# Supplementary Note: Sequence Determinants of a Modelled Minibinder Interface on a Bacterial DNA-Repair Methyltransferase

The target is methylated-DNA–[protein]-cysteine S-methyltransferase from *Succinatimonas*, a protein of the family that repairs alkylated DNA.

Target sequence: MLIFSTYFQSPLGLIHLKSDGKFLTGAYFQDHENLKNQSTTVFKEDLKIFQEAKTFLIDYFQKRNPHFAQDKLKLDDNAFRNAVYAILFETSFGELITYGQIAKRLLSIKHLKNMSPQAIGNAVSHNPISIIIPCHRVIGVDGSLNGYSGGIFRKLELLKHEGHQESEFLL

Starting binder, 82 residues: PSRRTRRLERALKKQVKKVKSIKKKLENNPDMDGEERARLTFKLTMETGYLEVIKRRLAAARERDANGLGDDDDDRRRRRRR

Backbone model:
């Protein structure tokens, strides 16, 4: 399968965008991307899906609340992680959600039992589409930041961008 | 020291080691591919930024400890005054 790529220059570093030509399949901060497992890509910045992703990111970094259609994403076949990401899509700019609130939502929607806090944390840390899937908004009830696919400093900076004070969070 | 201060001291140790590790990779690999070098250099910038956040938070926590404020969960040790 041919994978296309381009880059978006953000205030928090270069974001590597990936697509199969129709769907967005990845958005990674370049310095946190796992190069050992990376497929060869063909650079092609004029794809419509990349224009849509870049428009979202421009609006986001202008402190707006942009929307990206979930059906334009192609994610790995992992039902649990995809359920977590669907819940996160419902959060807006400036909102926070706790691991417990996600777990409660999963039980209500999916009727799943024995939800693992570690599994939710794993989904957050393996987010394949940074910012568009807003895993940076997930915190501990005590304000702890825990993990983020782009690193804890970026998580903190994204939350500050969304209007939170640094002192709200436990390092 | 307070619970907050001890937490920050552990975070400082961990982050110092992470920053040092990245610096060593850059120093020990002069023939590193240009793209990889640029990536590590930017990562070093970000991790150093976090190190500075931790240092600032630790200084503030130590000041609170010195003034007897500590963590909010220490309120139950409130002393009576006569």

Every structure and every binding effect described here is computed, not measured, and any of them could be wrong.

## Helix 2 and helix 1 beside the target's C-terminal end

The first variant carries two substitutions in the binder's helix 2, Glu35→Met and Met46→Tyr. Computed binding goes down by a large margin, so the starting design remains the best design so far. In that design, binder Glu35 only grazes target Tyr7 and Gln30, while binder Met46 packs against target Phe153 and Arg154. The model does not settle on a placement for the variant, so its new contacts cannot be read. Tyrosine is bulkier and more polar than methionine, which may suit the Phe153 site poorly, but the two substitutions are not separated and the loss cannot be assigned to either.

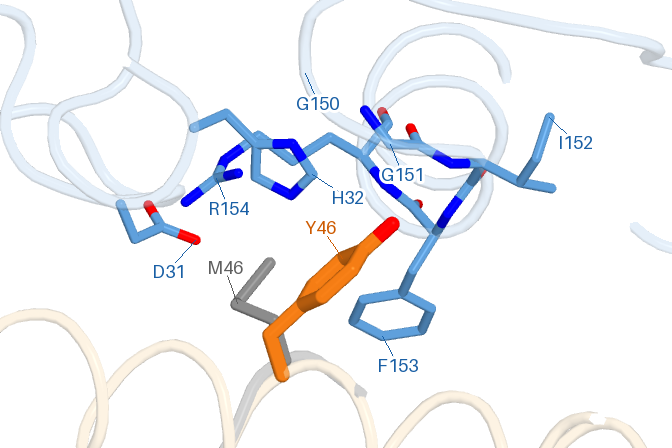
Close-up of Met46→Tyr laid onto the earlier design's pose, with the old side chain in gray, the new one in orange and target residues, including Ile152, Phe153 and Arg154, in blue. The close-ups each come from a single predicted structure, whose polar contacts are dashed; the text follows the consensus of the predictions, so the two can differ.

The next variant changes one helix 2 residue, Arg57→Phe. A large predicted gain follows, and this variant becomes the best design so far. Binder Arg57 forms a salt bridge with target Glu166 and hydrogen bonds to the backbone of Glu166 and Phe169, while also packing on Glu166 and Leu171. Phe57 gives up those polar links and packs across target Glu166, Phe169, Leu170 and Leu171. The likely reason is that an aromatic, nonpolar side chain suits this largely hydrophobic group better than a charged one. Binder Arg56 keeps its own salt bridge with Glu166, so that acidic residue still has a charged partner.

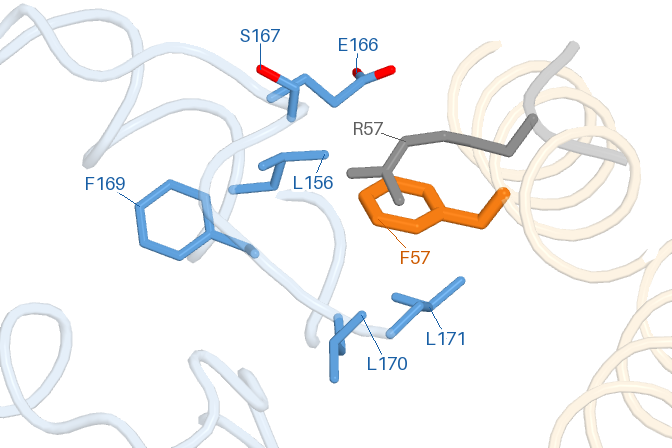
Close-up of Arg57→Phe, with target residues Glu166, Phe169, Leu170 and Leu171 among those drawn.

On helix 1, the variant Leu8→Phe is built on the Phe57 design. Computed binding falls steeply, and the substitution is not kept. Binder Leu8 packs on target Leu171, and so does Phe8, so the direct contact survives. What changes is the surroundings: the binder's pose shifts, and binder Arg4 no longer packs on target Leu170. A plausible reading is that the larger ring is too bulky for the space leucine occupies.

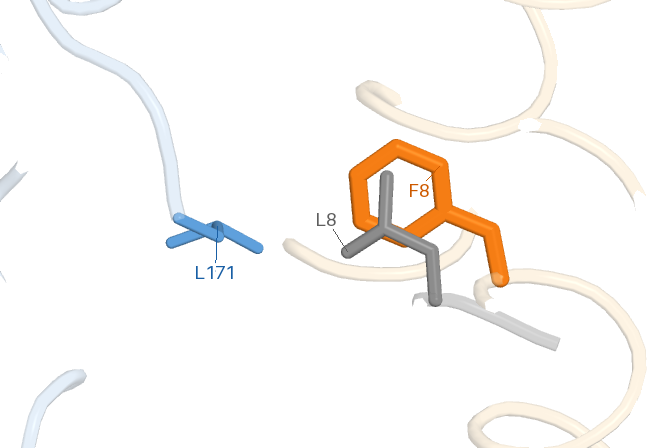
Close-up of Leu8→Phe, with target Leu171 drawn.

Two neighbouring helix 2 residues change together in the next variant, Arg56→Lys and Phe57→Asn. The outcome is a large predicted loss, leaving the Phe57 design in place. There, binder Arg56 pairs with target Glu166 while sitting near the like-charged Lys160, and Phe57 covers Glu166, Phe169, Leu170 and Leu171. The variant has no reliable modelled placement, so its contacts are unknown. Lysine keeps the positive charge, whereas asparagine replaces a large nonpolar ring with a small polar group. That makes position 57 a reasonable suspect, though the pair does not isolate it.

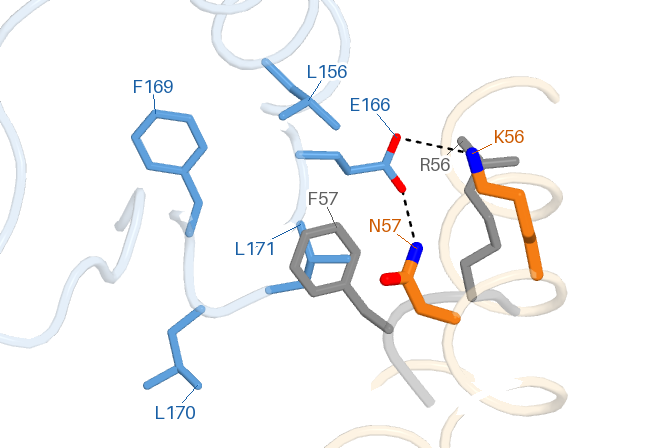
Close-up of Phe57→Asn and Arg56→Lys, with target residues Leu156, Glu166, Phe169, Leu170 and Leu171 drawn.

Further back along helix 2, a variant carries Tyr50→Ile. It is predicted to bind far less well than the best design so far, which stays unchanged. Binder Tyr50 packs on three target residues, Ile152, Phe153 and Leu171; Ile50 retains only Phe153. Isoleucine is nonpolar but smaller and lacks the aromatic ring, so it probably cannot cover the same surface.

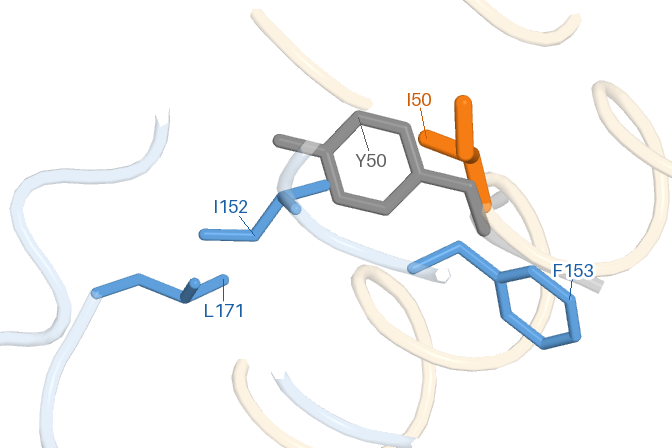
Close-up of Tyr50→Ile, with target residues Ile152, Phe153 and Leu171 drawn.

## Helix 2 from the Leu12–Gly13 loop to Leu171

Near the start of helix 2, the substitution is Phe42→Tyr. Computed binding goes down plainly, and phenylalanine is retained. Binder Phe42 packs on target Leu12 and Gly13, two loop residues, whereas Tyr42 packs on Gly13 alone. The added hydroxyl makes the ring more polar, yet no new polar partner appears in the model to offset the lost contact with Leu12. That imbalance may explain the result.

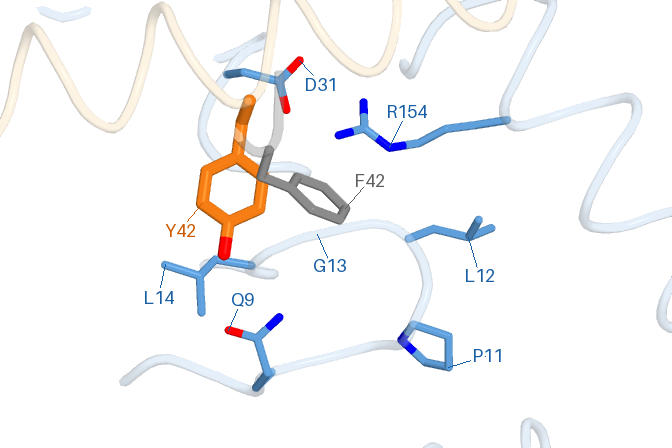
Close-up of Phe42→Tyr, with target residues including Leu12, Gly13, Asp31 and Arg154 drawn.

One variant replaces a long, charged helix 2 residue with a short one, Arg39→Thr. Computed binding is essentially unchanged, and the arginine stays in the design carried forward. Binder Arg39 has no lasting target contact in the best design so far, and Thr39 has none either. With nothing evident to lose, a neutral result is unsurprising.

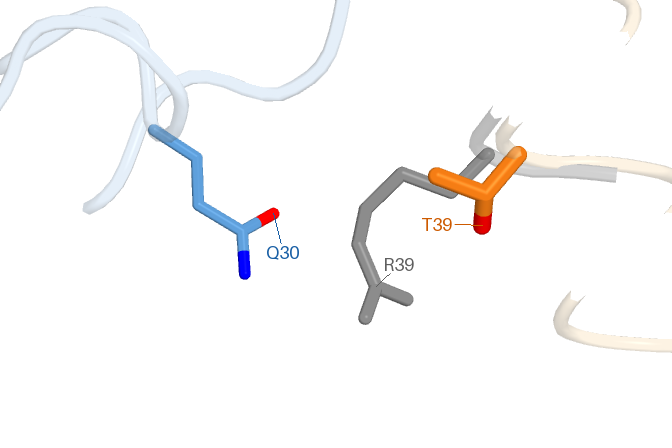
Close-up of Arg39→Thr, with target Gln30 drawn.

Ile54→Tyr places a larger aromatic residue on helix 2. The variant shows a plain predicted loss and is set aside. Binder Ile54 only brushes target Leu171, while Tyr54 packs on both Phe153 and Leu171. At the same time, binder Tyr50 loses its packing on Leu171. The new ring probably competes with Tyr50 for the same surface, so the added contacts do not amount to a net improvement.

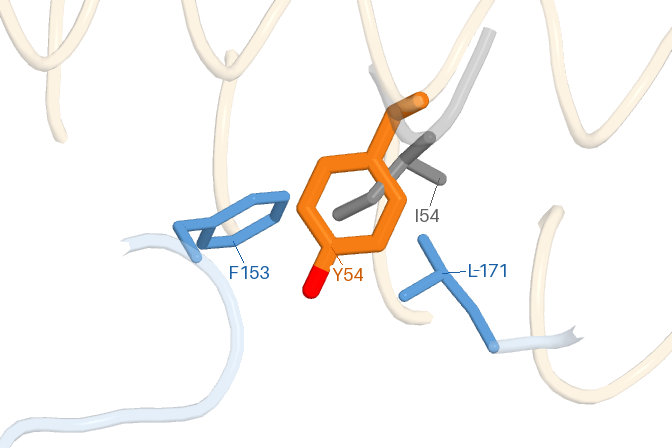
Close-up of Ile54→Tyr, with target residues Phe153 and Leu171 drawn.

## Arginines of helix 1 and the face of helix 2

A variant spanning both helices combines Arg4→Ala with Arg56→Glu. Its computed binding is much weaker, and both arginines remain. Binder Arg4 packs on target Leu170 and hydrogen-bonds to the backbone of Leu171; binder Arg56 makes the salt bridge with Glu166. No trustworthy arrangement emerges for the variant. Alanine cannot supply arginine's reach or side-chain hydrogen bond, and glutamate would bring a second negative charge towards Glu166. Either change could contribute, and their shares remain unknown.

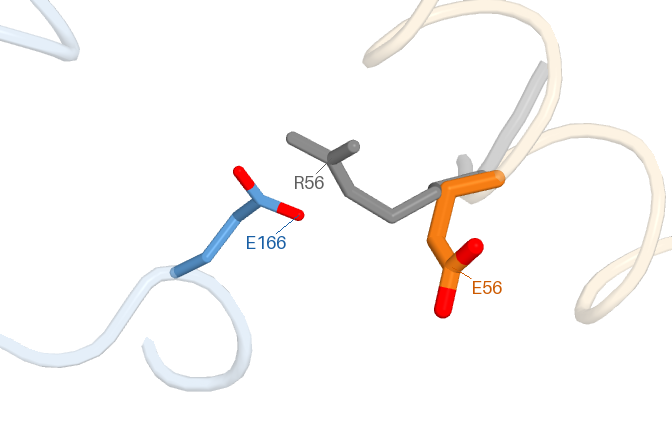
Close-up of Arg56→Glu laid onto the earlier design's pose, with target Glu166 drawn.

Gly49→Trp and Val53→His are then introduced together on helix 2. This pair also brings a large predicted loss, so neither is adopted. Binder Gly49 comes only lightly against target Phe153, while Val53 packs on Phe153 and Leu156. The variant's own interface is not resolved with confidence. Tryptophan is far larger than glycine, and histidine is more polar than valine, so crowding and a poorer match to nonpolar neighbours are both possible causes.

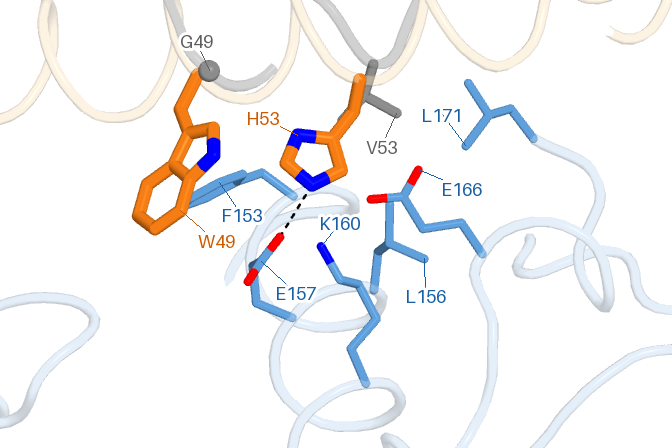
Close-up of Val53→His and Gly49→Trp, with target residues including Phe153, Leu156 and Leu171 drawn.

Arg4→Ile tests the helix 1 arginine alone. Computed binding declines plainly, and the best design so far keeps Arg4. The substitution removes both the packing on target Leu170 and the hydrogen bond to the backbone of Leu171, and Ile4 finds no steady contact in their place. Binder Phe57 also stops packing on Leu170. Isoleucine is shorter than arginine and its side chain cannot hydrogen-bond, which fits the lost contacts.

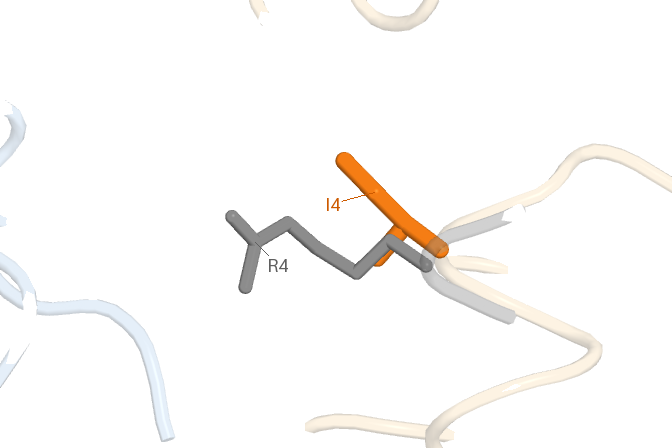
Close-up of Arg4→Ile, with the old binder laid onto the new pose and no target residue close enough to be drawn.

Two helix 2 positions seen earlier return in the variant Arg39→His with Phe57→Met. It is predicted to bind less well, a plain loss, and is not carried forward. His39 packs on target Asp31, a contact Arg39 lacks in this design. Met57 keeps Glu166 and Leu171 but gives up Phe169 and Leu170. The pose shifts: binder Arg4 now hydrogen-bonds to the backbone of Phe169 and Arg7 packs on Leu170, while Val53 loses Leu156. Methionine is nonpolar but not aromatic, and its reduced coverage may be part of the cause, although the paired histidine prevents a firm assignment.

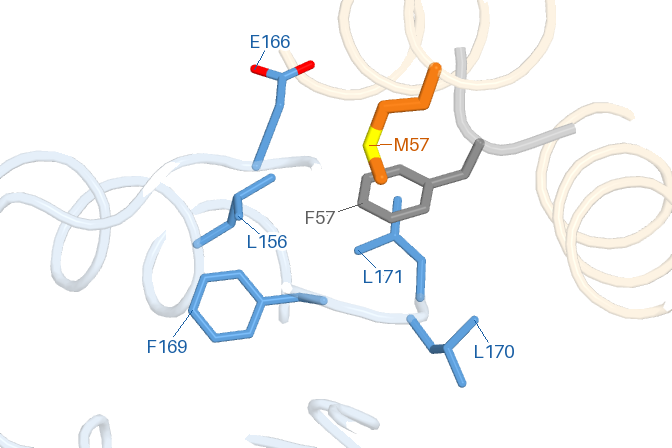
Close-up of Phe57→Met, with target residues Leu156, Glu166, Phe169, Leu170 and Leu171 drawn.

## The Leu12–Gly13 loop and the binder's C-terminal tail

The next variant joins Phe42→Glu on helix 2 to Arg81→Phe in the C-terminal tail. Computed binding goes up plainly, and both substitutions enter the best design so far. Glu42 gives up target Leu12 but still packs on Gly13. It also forms a salt bridge with Arg154 and hydrogen bonds to Gln30 and to the backbone of Leu14, despite lying near the like-charged Asp31. Arg81 has no steady contact beforehand; Phe81 packs on target Leu96, Ile139 and Gly143, and its backbone hydrogen-bonds with that of Val141. The pose shifts as well, with binder Arg39 gaining Gln30 and Val53 gaining Leu171. New polar partners at one site and nonpolar packing at the other plausibly both help, but the gain belongs to the pair.

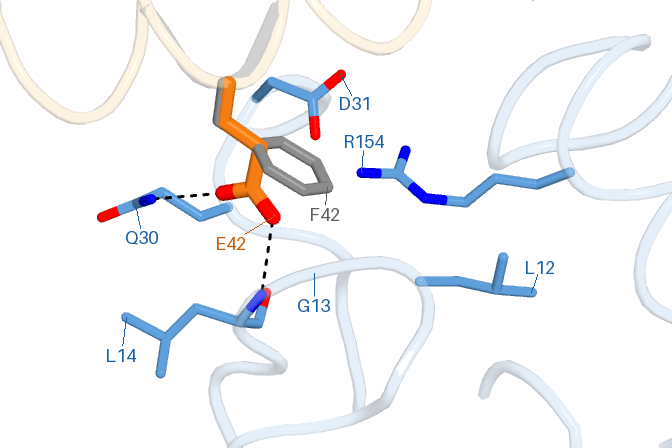
Close-up of Phe42→Glu, with the old binder laid onto the new pose and target residues including Gly13, Leu14, Gln30 and Arg154 drawn.

Ile54→Val makes a small trim to helix 2 in this updated design. Computed binding holds level, and isoleucine is kept. Both side chains merely skim target Leu171. A backbone-to-backbone hydrogen bond appears between binder Arg80 and target Val141, without a discernible benefit. The similar size and nonpolar character of the two residues fit the neutral outcome.

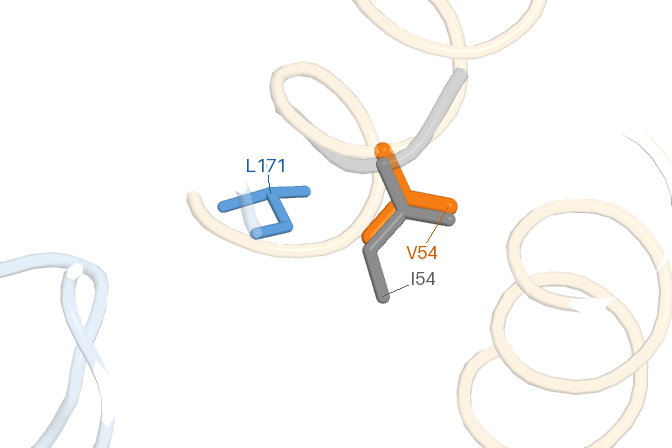
Close-up of Ile54→Val, with target Leu171 drawn.

Glu35→Phe on helix 2 and Arg80→Lys in the tail form another paired variant. It is predicted to perform about as well as the best design so far, which is left as it is. Phe35 gains packing on target Gln30, where Glu35 has no steady contact. Lys80 touches Val141 and Glu168 only lightly, much as Arg80 touches Val141, and binder Arg39 gains a hydrogen bond to the backbone of Glu33. The contacts do not explain why these additions bring no predicted gain.

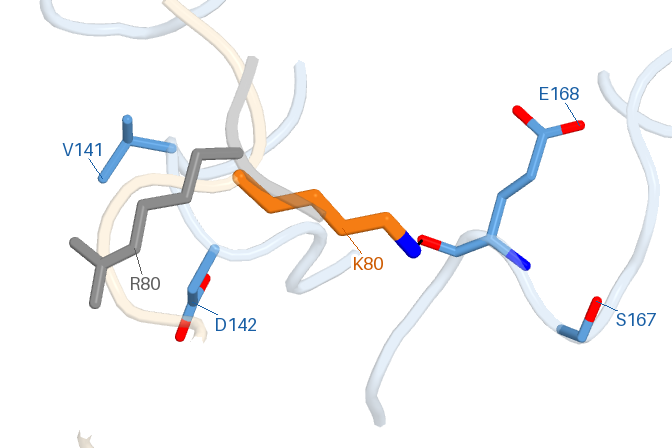
Close-up of Arg80→Lys, with target residues Val141, Asp142, Ser167 and Glu168 drawn.

The overall best is therefore the design carrying Arg57→Phe, Phe42→Glu and Arg81→Phe, with a large predicted gain over the starting binder.

Final binder: PSRRTRRLERALKKQVKKVKSIKKKLENNPDMDGEERARLTEKLTMETGYLEVIKRFLAAARERDANGLGDDDDDRRRRRFR

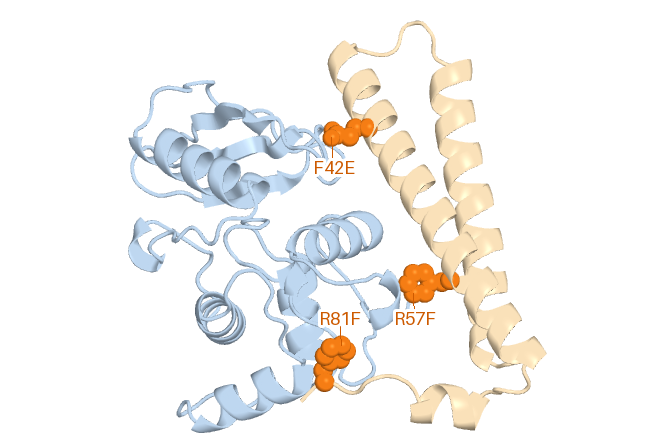
The whole final complex, with the target in pale blue, the binder in pale orange and the side chains that differ from the start as orange spheres.

## What this target wants from a binder

The predictions favor a broad nonpolar contact with the target's C-terminal end, supported by a few well-placed polar links. Position 57 is the clearest case: phenylalanine spans Phe169, Leu170 and Leu171 and is strongly preferred to arginine. The variants with methionine and asparagine there also fare worse, though each carries a second change. Tyr50 is favored over the smaller isoleucine, and Leu8 over the bulkier phenylalanine. Arg4 is worth keeping for its reach to Leu170 and Leu171.

At position 42, the environment can accept a ring on Leu12 and Gly13, but adding only a hydroxyl is unfavorable. Glutamate, with Arg154, Gln30 and the Leu14 backbone as partners, belongs to the best design. Phe81 belongs there too, against Leu96, Ile139 and Gly143; how much each contributes remains open.

Caution is sensible at Met46, Gly49, Val53 and Arg56, where changes appear only in losing pairs. Keeping nonpolar side chains at 46 and 53, the small glycine at 49 and the positive charge facing Glu166 at 56 is the safer course. Position 54 tolerates valine but not tyrosine, which seems to crowd Tyr50. Position 39 tolerates threonine, and the joint change at 35 and 80 is neutral, so these sites offer freedom more than predicted gain. Above all, the predictions advise against trading nonpolar coverage near Leu171 for small or polar side chains, and against adding bulk where a neighbour already fills the space.